The target is a DUF5678 domain-containing protein from Protostomia, and the binder is an antibody Fv, with VH and VL each numbered sequentially from its first residue.

Target sequence: MPKAFDLPARRDEFLNYAKNHPDTLWVKKNNEHRGIKIQSVKTIDLSDKNSFIQEYLSHPFLIDNR

Starting design: VH: QVQLQQSGPDVVRPGVSVKISCKGSGYSIAYVQMHWVKQSHAKSLEWIGVILALINDLKYNQKFKGKAAITVDKSSSTAYLELARLTSEDSAIYYCASQGPNTGMDYWGQGTSVTVSS VL: DIVLTQSPATLSVTPGDSVSLSCRASQTVKNDLHWYQQKSHESPRLLIKYATTLESGIPSRFSGSGSGTDFTLSINSVETEDFGMYFCQQDYYYPYTFGAGTKLELK

Here is the predicted structure of the unmutated complex.
């Protein structure tokens, strides 16, 4: 089951999980006016209210197909 | 060697449809966001829409709803843009562009010129 | 729609000059602002992602700064290969939008 976190409510839970999974890619979903983002923990803007992040890929090198 | 290869230029009559292809190599385009962008005579760039095929997420610029249809064939790693009921205002260069993680649109196709002539 | 206003429309320079290109958003896009270069008869090329991060393979004479609504692309010591169009683009709010571009040309 993919990990998922409502933001900002579960921000600290997400950060604790992501420490051990730095290469995991996340889909960040906002409201219908803002697009989906695919990001690693370093890049995600955690300050957005009423947003949702969900585990997308645990091995990002598969995108490059090496 | 990630590449996006688009189909060749089209010259078409008003009122018909055109379908532009964009084939990804060196990676599967289903795993990244695939954008389509129109560049007109004024050199302005207009975002048409984006698809993330793996999760079936598709969004259009409202300006292009009813005009544009974006699809992906995952097995061939090919994205398509279909433009309906063409008029002279649709004459432009159309780009596909992929957006990987943590980035903007980092790979672009070479562009496909569409010319609508009477 | 978020309007990105680029200025100036045209910069005429001599190689070796340093320049700054402005992009102003009609409302905050936080750091979801990217810069592209487009040379004559070519596709756009990503230069700067997330306002400040240099794309891999882009010369270090390019840099980006700003956040929110005011953004700057800087080129330290322009080279002849740098002439062309420069666009900013936001992917914070749908629809994603581009600025009208700044043309960098030989004086």
């Amino acid at each position: 089951m993919p990990k998922a976190f409502d933001l900002p409510a579960r921000r600290d839970e997400f950060l604790n999980y992501a420490k051990n999974h730095p290469d995991t890619l996340w889909v960040k979903k906002n409201n219908e006016h803002r697009g989906i983002k695919i990001q690693s923990v370093k890049t995600i803007d955690l300050s957005d209210k009423n947003s949702f992040i969900q585990e997308y890929l645990s091995h990002p090198f598969l995108i490059d197909n090496r | 060697q990630v590449q996006l290869q688009q189909s060749g230029p089209d010259v078409v009559r008003p009122g018909v449809s055109v379908k532009i292809s964009c084939k990804g190599s060196g990676y599967s385009i289903a795993y990244v966001q695939m954008h389509w962008v129109k560049q007109s005579h004024a050199k302005s760039l207009e975002w048409i829409g984006v698809i993330l095929a793996l999760i079936n997420d598709l969004k259009y610029n409202q300006k292009f709803k009813g005009k544009a249809a974006i699809t992906v064939d995952k097995s061939s790693s090919t994205a398509y843009l279909e433009l309906a009921r063409l008029t002279s205002e649709d004459s432009a260069i159309y780009y596909c562009a992929s957006q990987g993680p943590n980035t903007g649109m980092d790979y672009w196709g070479q562009g496909t010129s569409v010319t609508v002539s009477s | 729609d978020i309007v990105l206003t680029q200025s100036p429309a045209t910069l005429s320079v001599t190689p070796g000059d340093s320049v700054s290109l402005s992009c102003r958003a009609s409302q905050t896009v936080k750091n979801d602002l990217h810069w592209y270069q487009q040379k004559s008869h070519e596709s756009p090329r990503l230069l700067i992602k997330y306002a400040t991060t240099l794309e891999s393979g882009i010369p270090s004479r390019f840099s980006g700064s700003g956040s929110g609504t005011d953004f700057t692309l800087s080129i330290n010591s322009v080279e002849t290969e740098d002439f062309g169009m420069y666009f900013c683009q936001q992917d914070y709010y749908y629809p994603y939008t581009f600025g009208a571009g700044t043309k960098l040309e030989l004086k």

All structures and outcomes below are computed, with binding judged by a model's view of the interface; none of it is measured.

### VL Y93E

The first design carries a single light-chain mutation, Y93E in CDR-L3. In the starting design, VL Y93 lies against H33 and R34 of the target. The mutation is predicted to leave binding about the same, so the starting design remains the incumbent. E93 still rests on H33 but no longer on R34. The acid's charge, opposite to that of R34, may partly make up for the lost ring, although no salt bridge is modelled.

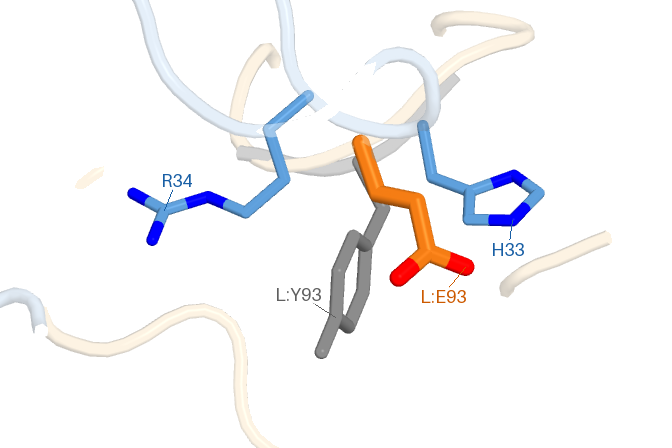
VL Y93E beside target residues H33 and R34, with the old side chain in gray, the new one in orange and the target in blue. Only one of the repeated predictions is pictured each time, with dashes for its possible hydrogen bonds; the text follows the consensus of the predictions, so the two can differ.

### VH L54P

This design changes CDR-H2 through L54P. The leucine packs against target Y56. The mutation is predicted to improve binding, and P54 is carried forward in the new incumbent. The gain does not come from direct contact, since P54 only grazes Y56 and VH D57 loses its packing on I36. New contacts appear in VL instead: Y92 pairs backbone to backbone with G35, the Y94 side chain hydrogen-bonds to the backbone of I36, and Y96 packs on G35. Proline's stiffer backbone may favor a better loop shape, but the contacts do not prove it.

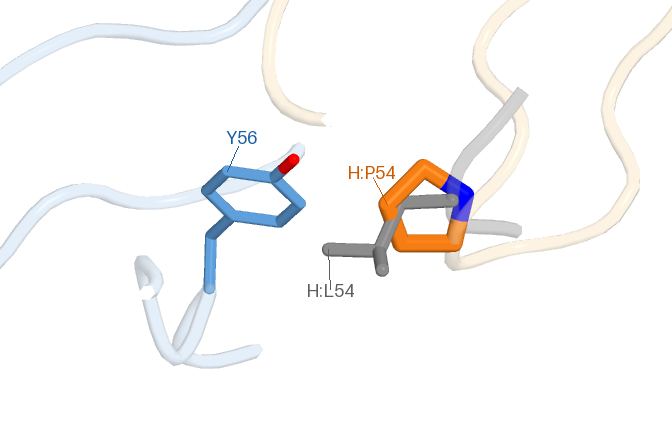
VH L54P and the target residue Y56.

### VL K30H/Y93H

Two VL positions change together. K30, in CDR-L1, forms salt bridges with target D45 and D48 and a hydrogen bond to S47; Y93 packs on H33 and R34. The pair ranks worse than the incumbent, which stands. H30 keeps only a hydrogen bond to D45, and H93 touches R34 alone. The backbone hydrogen bond from VL Y92 to R34 also disappears. Histidine is mostly neutral near physiological pH, so weaker attraction to the two aspartates is a likely contributor, though the pair does not separate the two effects.

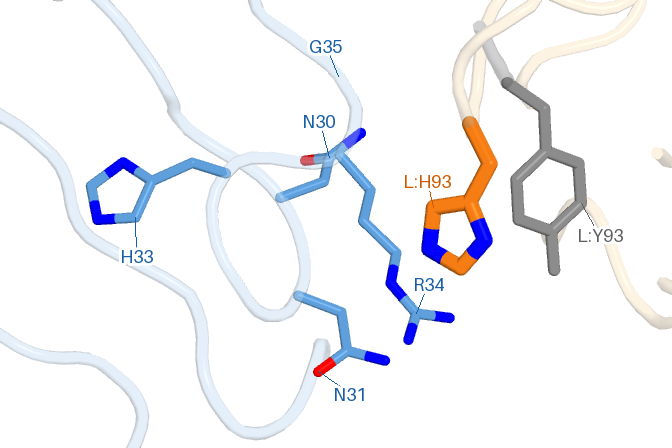
VL Y93H near target residues N30, N31, H33, R34 and G35.

### VH Q33V/P101Y

Both mutations fall in VH. The Q33 side chain, in CDR-H1, hydrogen-bonds to the backbone of target I36, while P101, in CDR-H3, packs on L25 and I38. Together the changes are predicted to weaken binding greatly, and the incumbent is kept. V33 gains packing on I36, I38 and Y56, and Y101 reaches Q39 and S40, but Y101 loses I38 and the whole binder shifts on the target. The larger tyrosine may not fit where proline sat; which mutation does more harm remains open.

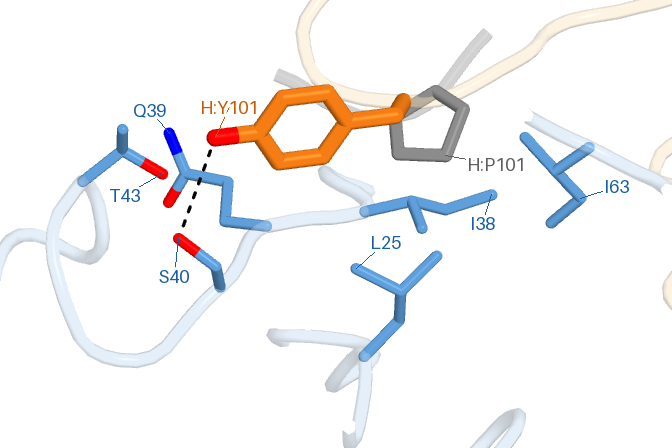
VH P101Y among target residues L25, I38, Q39, S40, T43 and I63.

### VH Y31L/P101T

Here Y31 in CDR-H1 becomes leucine and P101 becomes threonine. Y31 offers a backbone hydrogen bond to target Y56, and P101 again covers L25 and I38. This design ranks far worse, leaving the incumbent in place. L31 packs on L57 and P60, while its neighbor VH A30 takes over the backbone bond to Y56. T101 touches only Q39. Losing proline's contact with the greasy pair L25 and I38 is a plausible cause, but the two mutations cannot be told apart.

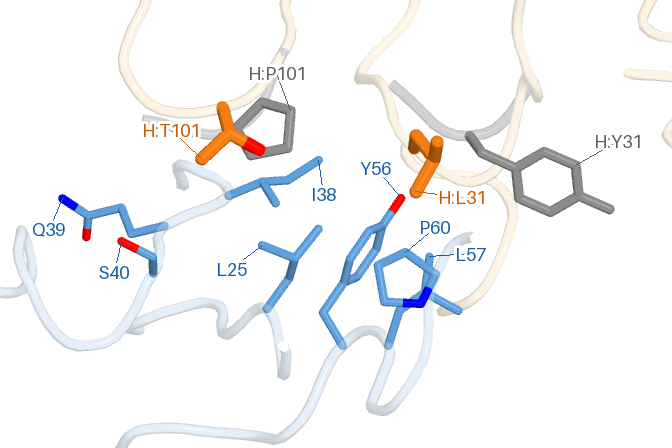
VH Y31L/P101T with target residues L25, I38, Q39, S40, Y56, L57 and P60.

### VL Y92M/Y93S

Adjacent CDR-L3 tyrosines are replaced. Y92 packs on target R34, hydrogen-bonds to it through both side chain and backbone, and pairs with the G35 backbone. Y93 packs on H33 and R34. The design is predicted to impair binding and is not carried forward. M92 retains the packing and the G35 pairing but neither hydrogen bond to R34; S93 makes only marginal contact. Two aromatic rings are lost beside a cationic side chain, which they commonly suit, and that may account for the decline.

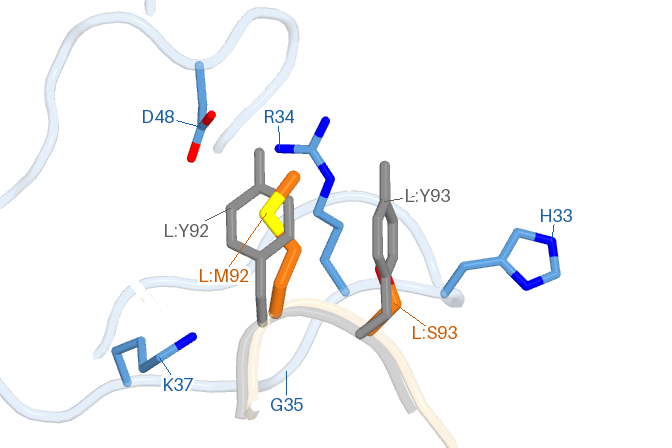
VL Y92M/Y93S with target residues H33, R34, G35, K37 and D48.

### VH L52F/VL Y93D

This design pairs a CDR-H2 mutation, L52F, with Y93D in CDR-L3. VH L52 packs on target I38; VL Y93 packs on H33 and R34. Predicted binding falls sharply, so the incumbent is unchanged. Locally the new residues look busy: F52 packs on V27, I36, I38 and Y56, and D93 forms a salt bridge with R34. Elsewhere, however, VH N102 loses its hydrogen bonds to S40, and VL K30 loses its salt bridge with D48. The bulkier phenylalanine may disturb the neighboring fit, but the pair leaves this unresolved.

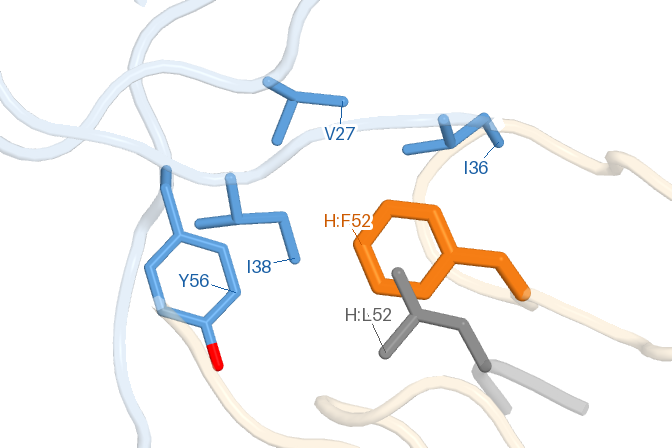
VH L52F facing target residues V27, I36, I38 and Y56.

### VL Y94N

A single mutation, Y94N, tests the center of CDR-L3. Y94 pairs with the backbone of target H33, packs on H33, R34 and G35, and hydrogen-bonds through its side chain to the backbone of I36. On its own, the change is predicted to weaken binding greatly, and the incumbent holds. N94 keeps the backbone pairing and some packing on H33, but the other contacts vanish. Asparagine is probably too small to replace the ring's broad surface.

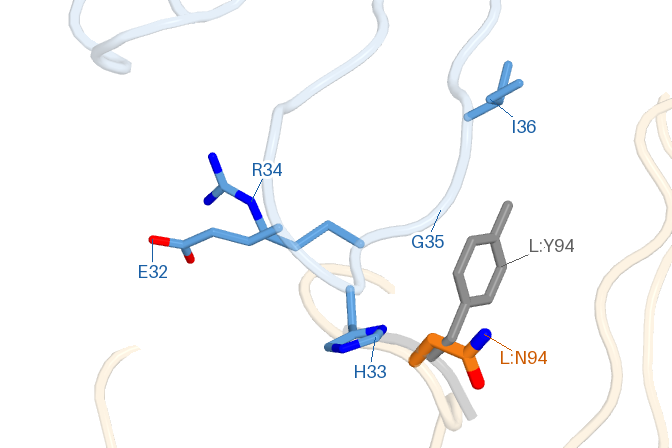
VL Y94N with target residues E32, H33, R34, G35 and I36.

### VH Y31N/VL D32I

One mutation lies in each chain. VH Y31 gives its backbone hydrogen bond to target Y56, and VL D32, in CDR-L1, forms a salt bridge with K37. The design ranks far worse than the incumbent, which is retained. N31 skims several residues without settling on any, and I32 has no steady target contact. Isoleucine cannot pair with a lysine's charge, so the lost salt bridge is a reasonable suspect; the contribution of Y31N is unknown.

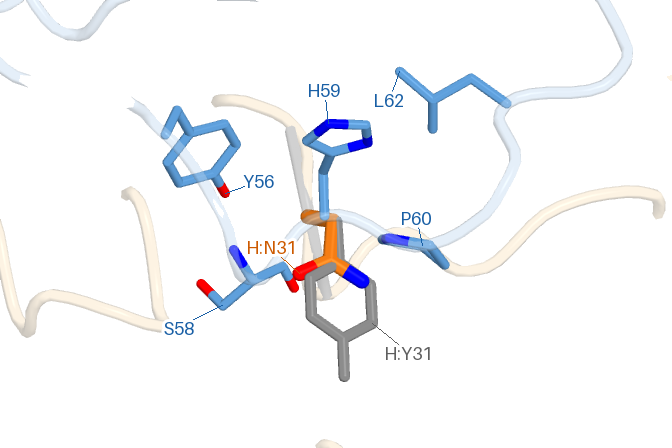
VH Y31N near target residues Y56, S58, H59, P60 and L62.

### VL Y94T

Position 94 returns alone, now as Y94T. The incumbent's tyrosine has the same contacts with target H33, R34, G35 and I36 as described above. The mutation is predicted to impair binding, and the tyrosine stays. T94 preserves the backbone pairing with H33 and adds a side-chain hydrogen bond to that residue's backbone, yet it loses the packing and the link to I36. As with asparagine, the smaller side chain probably covers too little of the target.

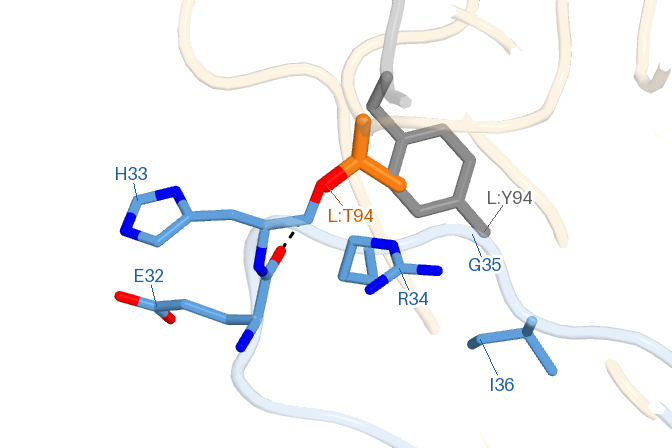
VL Y94T with target residues E32, H33, R34, G35 and I36.

### VL Y50G

This design strips the side chain from CDR-L2 position 50. Y50 hydrogen-bonds to target Q39 and packs on T43. The mutation ranks worse, and the incumbent keeps its tyrosine. G50 makes no lasting contact with the target. The simplest inference is that glycine, having no side chain, can supply neither the packing nor the hydrogen bond.

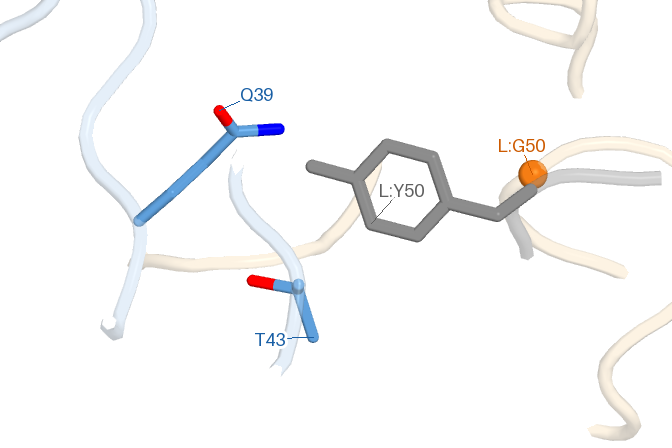
VL Y50G with target residues Q39 and T43.

### VH P101L

P101 is now changed by itself, to leucine. The proline packs on target L25 and I38. Predicted binding drops by a large margin, and P101 remains in the incumbent. L101 still covers both residues and adds Q39, so lost local packing is not the explanation. Next to it, though, VH N102 loses its backbone pairing with I38. Leucine's more flexible backbone may hold the CDR-H3 loop less well than proline's.

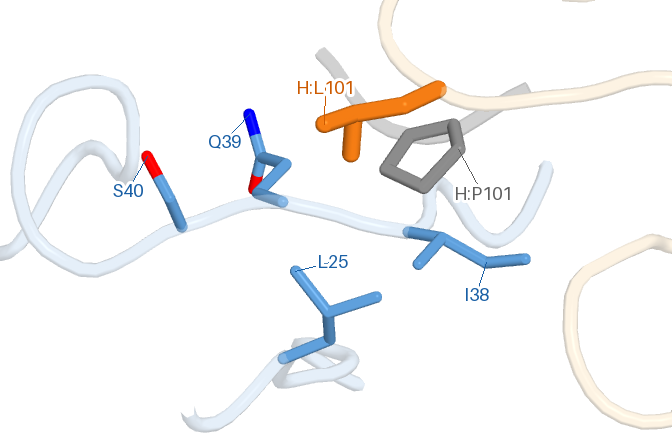
VH P101L with target residues L25, I38, Q39 and S40.

### VH Y31F/VL K30D

This pair removes a hydroxyl from VH Y31 and reverses the charge at VL position 30. Y31 contributes a backbone hydrogen bond to target Y56; K30 engages D45, S47 and D48. The design is predicted to weaken binding, and neither mutation is kept. F31 retains the backbone bond and gains packing on S58 and L62, whereas D30 sits near D45 with the same negative charge. That repulsion is the likelier fault, although the pair does not isolate it.

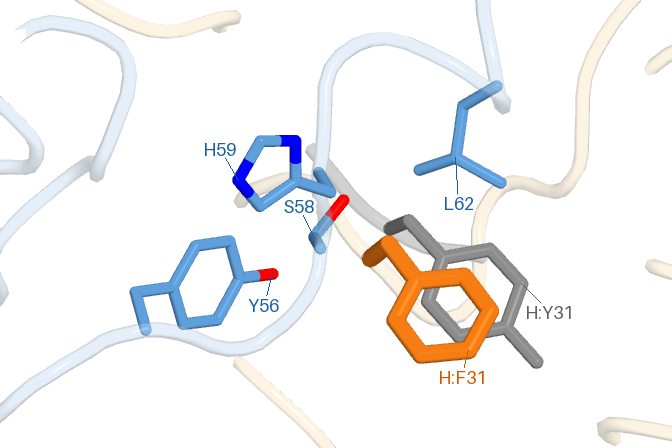
VH Y31F with target residues Y56, S58, H59 and L62.

### VH I55V/VL Y94F

A trimmed CDR-H2 side chain, I55V, accompanies Y94F in CDR-L3. VH I55 merely grazes target V27, while VL Y94 combines its packing with the side-chain hydrogen bond to I36's backbone. The design ranks far worse, and the incumbent stands. F94 keeps the backbone pairing and the packing, even adding I36, but lacks the hydroxyl needed for that hydrogen bond. This loss may matter, yet VH L52 and N102 also lose contacts, so the cause is not settled.

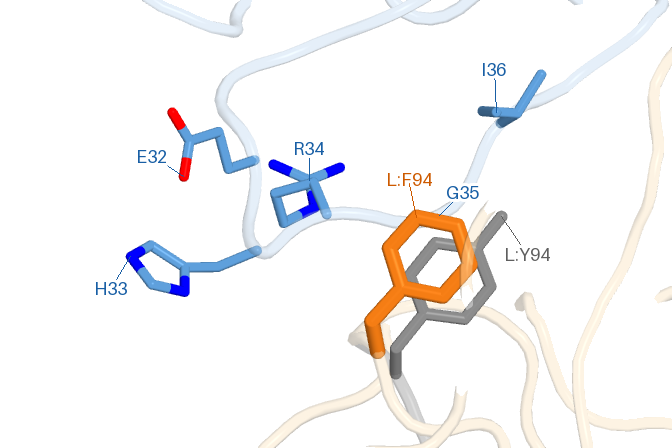
VL Y94F with target residues E32, H33, R34, G35 and I36.

### VH N102D/VL K30R

Two polar positions change. VH N102, in CDR-H3, pairs with the backbone of target I38, packs on Q39 and T43, and hydrogen-bonds to S40 and T43. VL K30 binds D45, S47 and D48. Together the mutations are predicted to strengthen binding, and both enter the new incumbent. D102 preserves the whole network and adds packing on S40. R30 keeps its salt bridges and hydrogen bond and packs on D45, despite lying near the like-charged R34. Arginine's larger charged group may suit the acidic patch, but credit cannot be divided between the two.

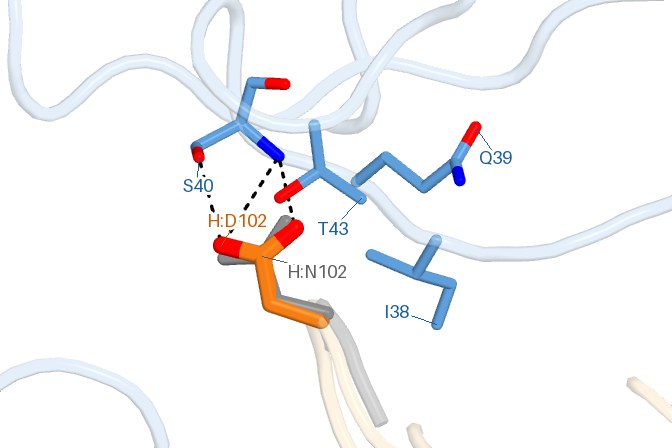
VH N102D with target residues I38, Q39, S40 and T43.

### VH Y31D/VL Y92F

The last design joins Y31D in CDR-H1 with Y92F in CDR-L3. VH Y31 gives a backbone hydrogen bond to target Y56 and packs on H59; VL Y92 packs on R34, hydrogen-bonds to it and pairs with G35. This pair ranks better than the incumbent and replaces it, with both mutations retained. D31 keeps its former contacts and adds S58. F92 keeps the packing and the G35 pairing but not the hydrogen bonds to R34. Nearby, VH V32 packs on P60 and P54 on S58. A compact, polar aspartate may suit the surface around S58 and H59, though its share of the gain is unknown.

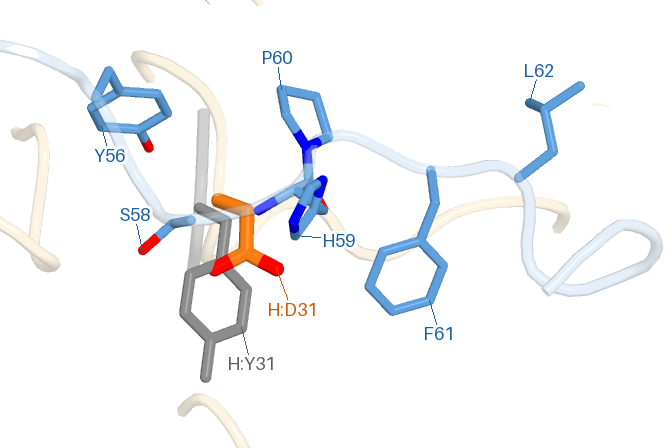
VH Y31D with target residues Y56, S58, H59, P60, F61 and L62.

### What this target wants from a binder

The overall best is this last design, which carries VH Y31D/L54P/N102D and VL K30R/Y92F and is predicted to bind far better than the start.

Final design: VH: QVQLQQSGPDVVRPGVSVKISCKGSGYSIADVQMHWVKQSHAKSLEWIGVILAPINDLKYNQKFKGKAAITVDKSSSTAYLELARLTSEDSAIYYCASQGPDTGMDYWGQGTSVTVSS VL: DIVLTQSPATLSVTPGDSVSLSCRASQTVRNDLHWYQQKSHESPRLLIKYATTLESGIPSRFSGSGSGTDFTLSINSVETEDFGMYFCQQDFYYPYTFGAGTKLELK

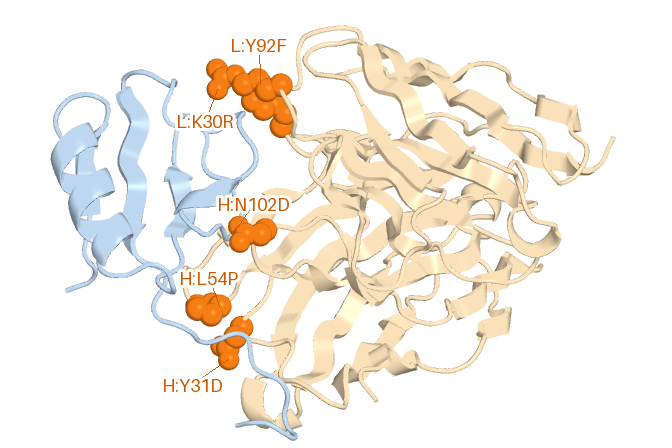
The whole final complex, with the target in pale blue, the binder in pale orange and the side chains that differ from the start as orange spheres.

The predictions favor a tyrosine at VL 94 most clearly: asparagine and threonine each fail alone, and phenylalanine fails in a pair. A ring that covers target H33, R34 and G35, with a hydroxyl to reach the backbone of I36, seems to be needed. VL Y50 is likewise worth keeping for Q39 and T43.

In VH, proline is favored at 101, beside L25 and I38; leucine fails there alone, as do tyrosine and threonine in pairs. Proline at 54 helps by itself. At 102, a small polar residue that can bond to S40 and T43 fits, with aspartate at least compatible with a gain.

Charge should complement the target. A basic residue at VL 30 suits D45 and D48, whereas histidine and aspartate appear only in weaker pairs. Acids at VL 32 and 91 face K37; replacing D32 with isoleucine coincides with a large loss, and D91 is untested.

Other positions call for more caution. An aromatic residue at VL 92 seems to suit R34, and aspartate is the only replacement at VH 31 found in an improved design, but both readings rest on paired mutations. VL 93 tolerates glutamate, while its other replacements were never isolated. VH Q33 and L52 are best left alone, since their only replacements sit in much weaker pairs. Finally, added contacts are a poor guide by themselves: several designs gain local packing and still rank far worse when neighboring loops lose their hold.